# Nanobody Changes at a Helix and Strand Surface of a PaaI Family Thioesterase

## The surface and the starting design

The binder covers a surface of mixed character, in which helices supply leucines, a phenylalanine, a histidine and an arginine, and neighboring strands supply valines flanked by a glutamate, a second histidine and a threonine. Loops add glycines and an aspartate at the edges. The target is a PaaI family thioesterase from Oceanidesulfovibrio, and the sequence shown may be one domain of it. The binder is a nanobody, a single antibody domain that meets its target mainly through three loops, CDR1, CDR2 and CDR3.

Target sequence: MVSSDYLNALLRGDLHVNRLFAFLGVEVVVLEPEECVLGLVIRPELLQGAGIMPGGIAATLLDEAMAHVVLAGMQNSQSTATVELSVRFLAPVAESEHVTARARPLKRGKRVVTVEAELLKDDGTIAAKGMASFLVT

Starting binder sequence: QVQLQESGGGLVQPGGSLRLSCIASGRTLNDYSMGWFRQVPGKERTFVSGIFGPGGRIYYVNSVKGRFTISRDRAKNTVYLQMNSLKPEDTAVYYCAAREFGGVDMYWGQGTQVTVSS

Residues are numbered sequentially along each chain as shown, not by an antibody scheme. Every structure and every outcome below was computed, not measured: none of these binders was made or tested, and all effects on binding are predictions.

In the starting model, CDR1 residue S33 hydrogen-bonded to target E27. In CDR2, F52 lay against target E27 and V29, P54 met H98, and Y59 covered V29 and V37. The backbone of G55 and the side chain of R57 both hydrogen-bonded at target D122, the latter to its backbone. In CDR3, R99 reached the backbone of target G13 and lay along L15, F101 met V41, V104 sat against L15 and A22, and M106 met G13. Framework residue E44 formed a salt bridge with target R12. This design was the first incumbent, meaning the running best to which each step was compared.

## Step 1: P54D and G103K

The first changes were P54D in CDR2 and G103K in CDR3. P54 had rested on target H98, while G103 had only marginal contact with target L15 and G25.

Predicted binding was weaker, and the starting design remained the incumbent. The model gave no dependable placement for either new side chain. One plausible reading is that charged groups suited these spots less well than a compact proline and a glycine, but the two effects cannot be separated.

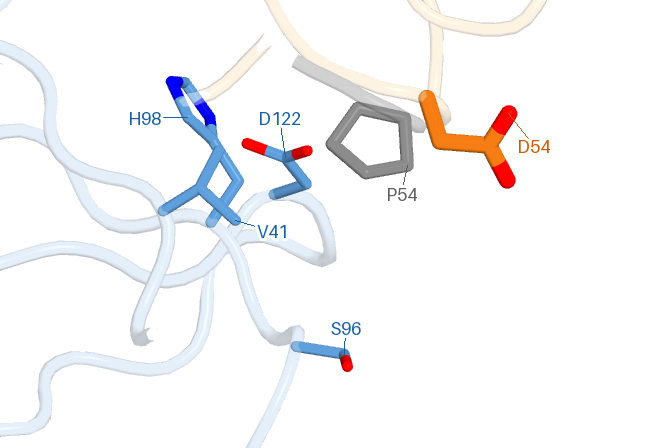
P54D, with the old side chain in gray, the new one in orange and target residues V41, S96, H98 and D122 in blue; the variant is laid onto the earlier design's pose. Only one of the repeated predictions is pictured each time, with dashes for its possible hydrogen bonds; the discussion ignores those that don't recur across predictions.

## Step 2: G55K and G103N

This step paired G55K in CDR2 with G103N in CDR3. The backbone of G55 had hydrogen-bonded to target D122, and G103 again had only slight contact with L15 and G25.

The variant was predicted to bind more weakly, so the incumbent stood. Its contacts could not be read reliably. Lysine's positive charge might seem a match for acidic D122, yet no benefit appeared; the bulk added in place of glycine may have been the larger factor, though N103 changed at the same time.

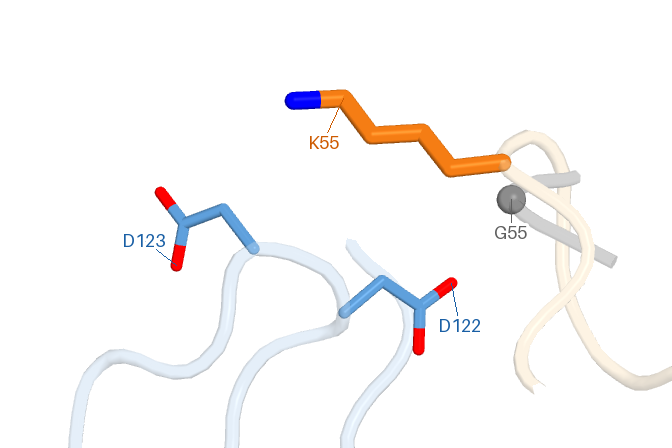
G55K, shown with target residues D122 and D123.

## Step 3: F52I and G53V

Two neighbors in CDR2 changed together: F52I and G53V. F52 had lain against target E27 and V29, and G53 had skimmed E27, H98 and D122.

Predicted binding was far weaker, and the incumbent was kept. No trustworthy interface was modelled for I52 or V53. Isoleucine is greasy but lacks the flat aromatic ring of phenylalanine, which may matter beside E27 and V29. The added bulk at G53 could equally have contributed.

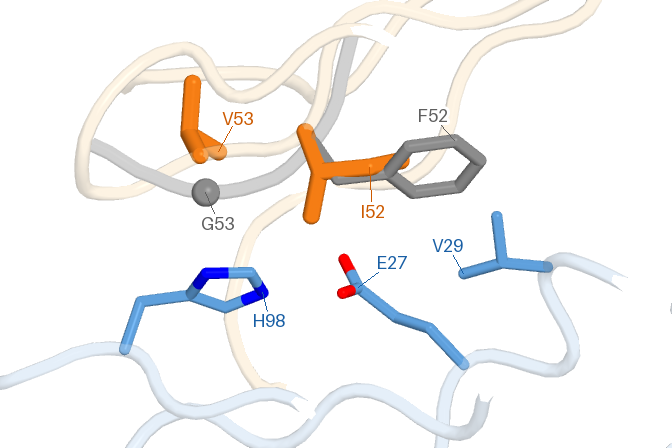
F52I and G53V, shown with target residues E27, V29 and H98; the variant is laid onto the earlier design's pose.

## Step 4: R99Q and F101Y

Both changes fell in CDR3. R99 had hydrogen-bonded to the backbone of target G13 and packed along L15, while F101 had packed against V41.

This time predicted binding was stronger, and the double change became the incumbent. Q99 now hydrogen-bonded to the backbone of target V26 and lay against E27, while Y101 kept its contact with V41. Elsewhere, D105 gained a hydrogen bond to target H16, whereas F37 and R45 lost their packing on R12 and P54 lost H98. The gain may reflect this exchange of contacts, but it cannot be assigned to either change alone.

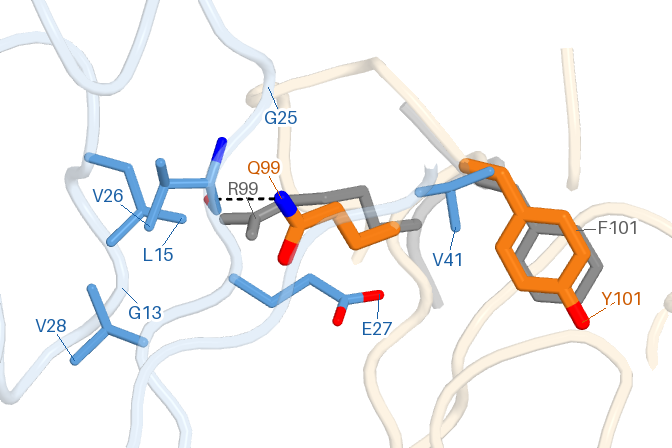
R99Q and F101Y, shown with target residues G13, L15, G25, V26, E27, V28 and V41.

## Step 5: M34T and Y101F

M34T altered a CDR1 residue that had no steady contact with the target. Y101F returned the CDR3 position facing target V41 to phenylalanine.

Predicted binding was weaker, and the incumbent kept its place. T34 still made no steady target contact, and F101 still packed on V41, so the listed contacts do not explain the drop. Loss of the tyrosine hydroxyl is a possible cause, with M34T as an unresolved second contributor.

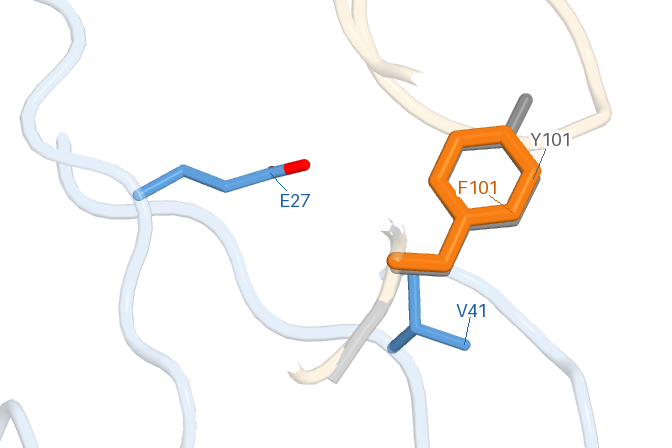
Y101F, shown with target residues E27 and V41.

## Step 6: Y59D and Y101K

Here two tyrosines were replaced by charged residues. In the incumbent, Y59 in CDR2 packed on target V29, V37 and T100 and hydrogen-bonded to T100; Y101 in CDR3 packed on V41.

The result was far weaker predicted binding, and the incumbent was retained. Neither D59 nor K101 had a dependable modelled position. Putting charge in place of aromatic rings beside valines probably cost favorable nonpolar contact, although the share due to each change is unknown.

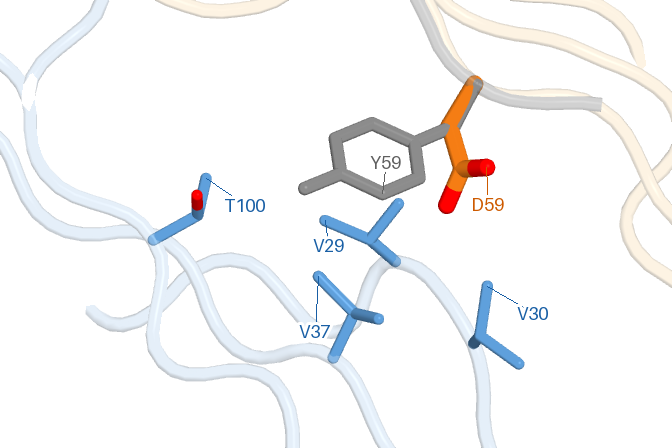
Y59D, shown with target residues V29, V30, V37 and T100; the variant is laid onto the earlier design's pose.

## Step 7: M34T and I58P

M34T was tried again, now with I58P in CDR2. Neither M34 nor I58 had a steady contact with the target.

Predicted binding was stronger, and both changes were carried forward. The new residues also stayed clear of the target, and Y59 even lost its packing on T100 and its hydrogen bond there. Direct contacts therefore do not account for the gain. An effect within the binder itself is possible but was not shown.

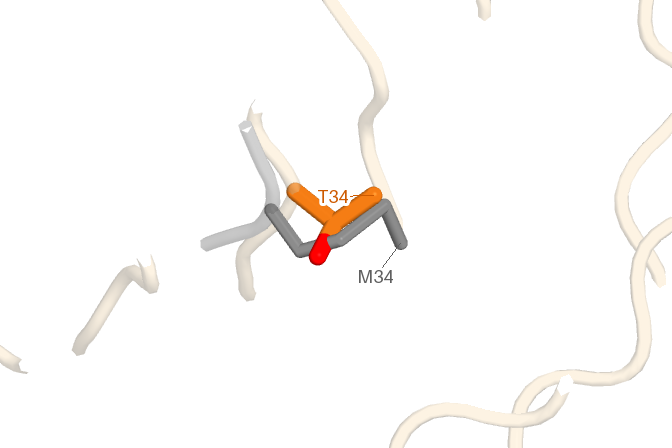
M34T, with no target residue close enough to be drawn.

## Step 8: S33T and G102S

S33T changed the CDR1 serine that hydrogen-bonded to target E27. G102S changed a CDR3 glycine lying at the edge of contact with target L24, G25 and R43.

The variant was predicted to bind far more weakly, leaving the incumbent in place. Its contacts were not resolved with any certainty. Threonine keeps a hydroxyl, so polarity alone does not explain the loss; extra bulk at one or both positions is a reasonable suspicion.

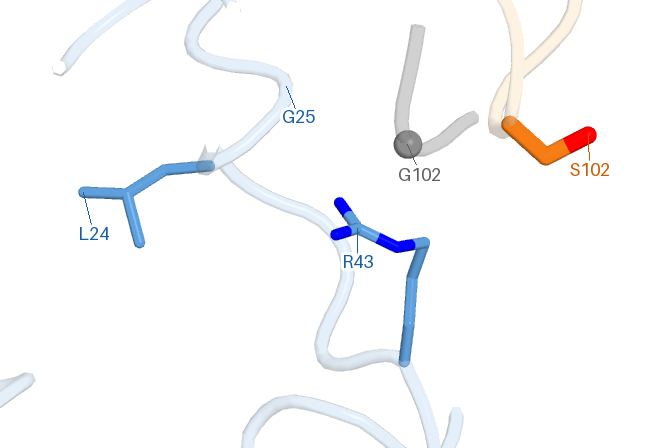
G102S, shown with target residues L24, G25 and R43.

## Step 9: G55A and G103D

The CDR2 change G55A was paired with G103D in CDR3. G55 had used its backbone to hydrogen-bond to target D122, and G103 had brushed G25.

Predicted binding was about unchanged, and the incumbent was not replaced. A55 packed on D122 in place of the backbone hydrogen bond, D103 still only brushed G25, and framework residue N62 gained a hydrogen bond to target E32. Alanine adds very little bulk, which may be why the pair was tolerated.

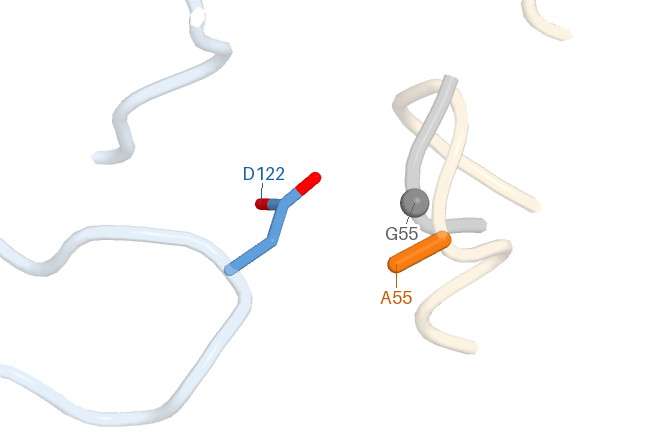
G55A, shown with target residue D122.

## Step 10: Y101W and D105T

Both changes were in CDR3. Y101 had packed on target V41, and D105 had hydrogen-bonded to H16.

Predicted binding was far weaker, and the incumbent stayed. The model did not place W101 or T105 reliably. Tryptophan is aromatic but larger than tyrosine and has no hydroxyl, while threonine lacks aspartate's negative charge; either difference could have hurt.

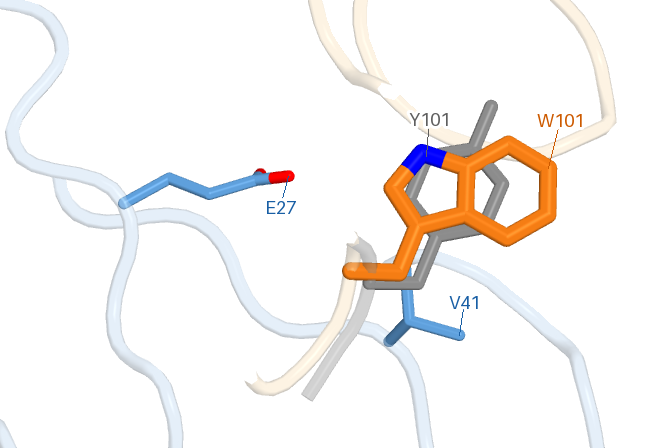
Y101W, shown with target residues E27 and V41.

## Step 11: F52H and R57E

This step changed two CDR2 residues. F52 had packed on target E27 and V29, and R57 in the incumbent had only a slight contact with L120.

Again predicted binding was far weaker, with no change of incumbent. No reliable contacts emerged for H52 or E57. Histidine is more polar than phenylalanine, and glutamate brings negative charge near acidic D122, so both changes are plausible contributors.

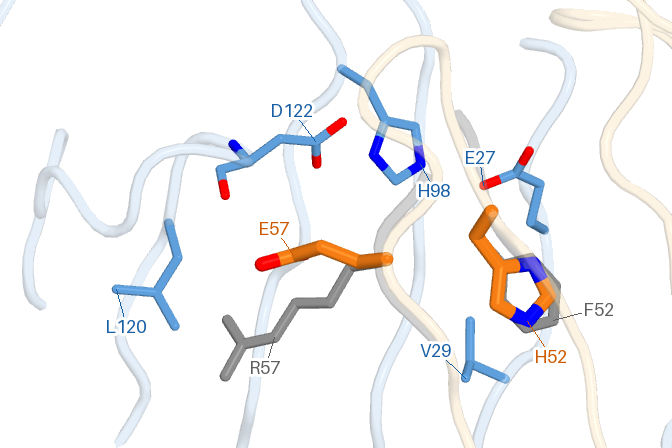
F52H and R57E, shown with target residues E27, V29, H98, L120 and D122; the variant is laid onto the earlier design's pose.

## Step 12: S33K and F52I

S33K replaced the CDR1 serine hydrogen-bonded to target E27. F52I returned in CDR2, where F52 packed on E27 and V29.

Far weaker binding was predicted, and the incumbent held. The placement of both new side chains was uncertain. Lysine's charge is opposite to that of E27, yet any attraction did not rescue the pair. Loss of the aromatic ring at F52 remains a likely but unisolated factor.

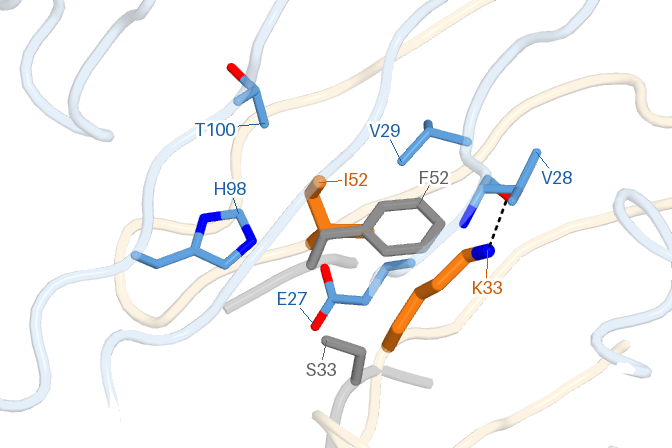
F52I and S33K, shown with target residues E27, V28, V29, H98 and T100.

## Step 13: R57K and E100P

R57K kept a positive charge in CDR2, where R57 had only grazed target L120. E100P changed a CDR3 residue with no steady target contact.

Predicted binding was stronger, and the pair entered the incumbent. K57 now packed on target D122, while P100 remained out of contact. Opposite charges at K57 and D122 offer a plausible reason, but a separate contribution from E100P cannot be excluded.

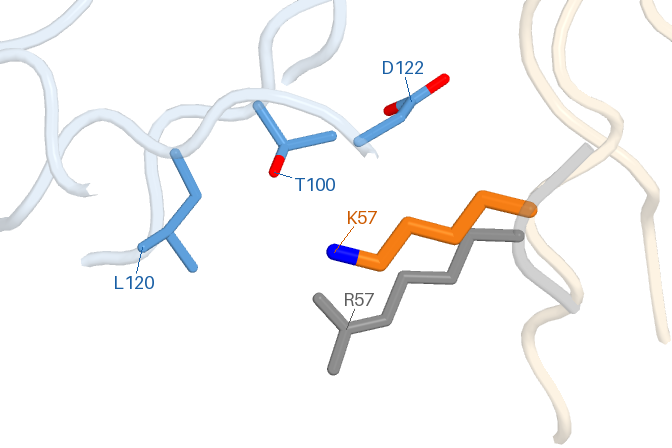
R57K, shown with target residues T100, L120 and D122.

## Step 14: Y59L and G103E

Y59L changed the CDR2 tyrosine packed on target V29 and V37. G103E changed the CDR3 glycine that skirted G25.

The prediction was far weaker binding, so the incumbent remained. Neither L59 nor E103 was placed with certainty. Leucine is nonpolar but offers neither an aromatic ring nor a hydroxyl, a likely handicap here, although the new charge at position 103 may also have mattered.

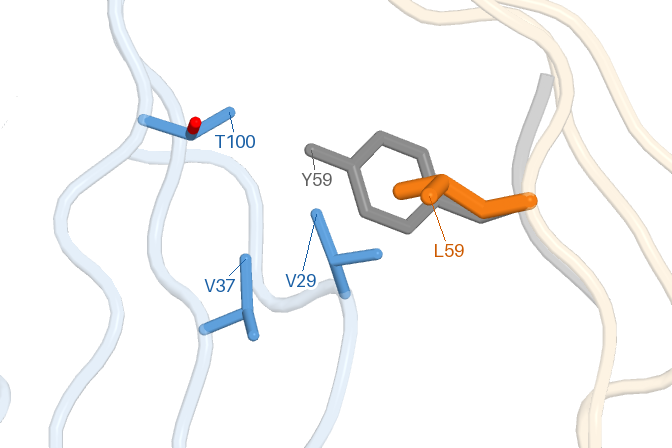
Y59L, shown with target residues V29, V37 and T100; the variant is laid onto the earlier design's pose.

## Step 15: G53S and G103R

G53S altered a CDR2 glycine lying close to target E27, V41, H98 and D122 without firm contact. G103R altered the CDR3 glycine at the margin of G25.

Predicted binding was far weaker, and the incumbent was unchanged. Yet S53 packed on H98 and hydrogen-bonded to D122, the backbone of F52 gained a hydrogen bond to H98, and R103 still only grazed G25. These contacts do not explain the loss; they show that added contacts need not bring stronger predicted binding.

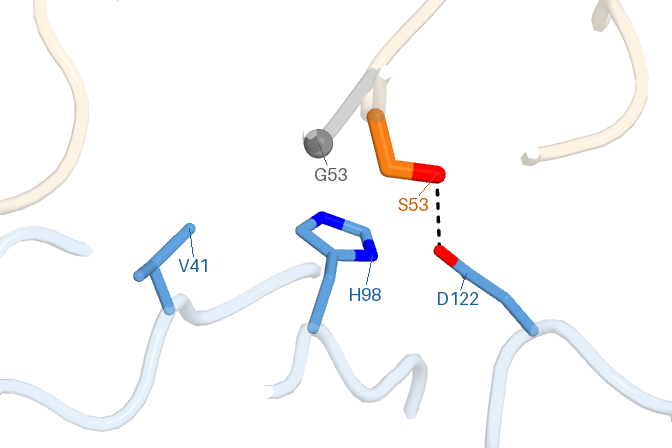
G53S, shown with target residues V41, H98 and D122.

## Step 16: Y59F and D105E

Y59F removed a hydroxyl from the CDR2 residue packed on target V29 and V37. D105E lengthened the CDR3 acid hydrogen-bonded to H16.

Predicted binding was weaker, and the incumbent was kept. F59 packed on V29, V37 and T100, but E105 had only a faint contact with H16. The lost hydrogen bond is a plausible reason, though loss of the tyrosine hydroxyl could also have contributed.

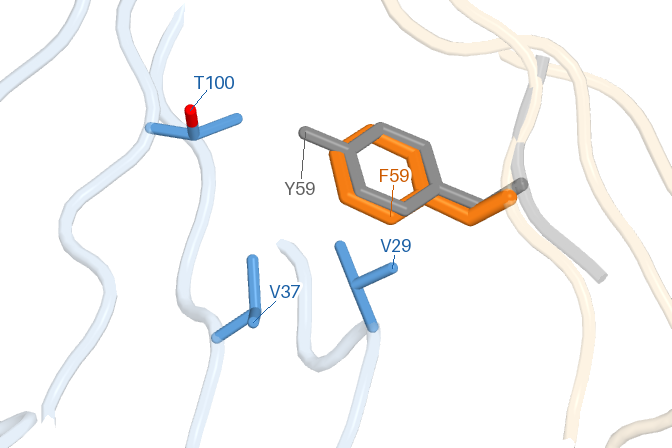
Y59F, shown with target residues V29, V37 and T100.

## The final design

The overall best was the incumbent formed at step 13. It carries M34T, R57K, I58P, R99Q, E100P and F101Y, and its predicted binding is far stronger than that of the starting design.

Final binder sequence: QVQLQESGGGLVQPGGSLRLSCIASGRTLNDYSTGWFRQVPGKERTFVSGIFGPGGKPYYVNSVKGRFTISRDRAKNTVYLQMNSLKPEDTAVYYCAAQPYGGVDMYWGQGTQVTVSS

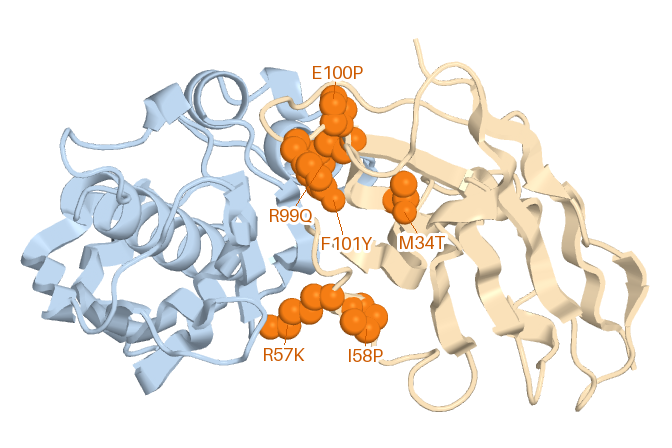
The whole final complex, with the target in pale blue, the binder in pale orange and the side chains that differ from the start as orange spheres.

## What this target wants from a binder

The predictions favor aromatic side chains over the target's valine-rich strands. F52 serves E27 and V29; isoleucine and histidine there both appeared in far weaker variants. Y59 covers V29 and V37, where aspartate and leucine accompanied large losses and phenylalanine a smaller one. At position 101, facing V41, tyrosine was favored over phenylalanine, lysine and tryptophan. All these comparisons included a second change, so they are consistent hints, not isolated effects.

Polar residues appear to work best when closely fitted. The predictions favor serine at position 33 beside E27, with threonine and lysine both found in far weaker variants. They favor aspartate at position 105 beside H16 over threonine or glutamate. Q99 supplies a hydrogen bond to the backbone of V26 and packs on E27. Near D122, a positive residue at position 57 looks suitable, with lysine in the best design and glutamate in a far weaker one.

Bulk at the glycines is best approached with caution. Changes at G53 and G102 came only with far weaker predicted binding. At G55, lysine accompanied a loss, but alanine was tolerated together with G103D. Larger or charged replacements at G103 otherwise appeared only in weaker variants, always with a partner change. P54 also seems worth keeping, on the evidence of one paired change.

Other contacts complete the final interface without having been tested by substitution: V104 packs on L15, H16, A22 and G25, M106 meets G13, and E44 and R45 engage R12. Finally, T34, P58 and P100 belong to the best design without steadily touching the target, so the predictions also favor attention to residues behind the contact surface, even where the reason remains unclear.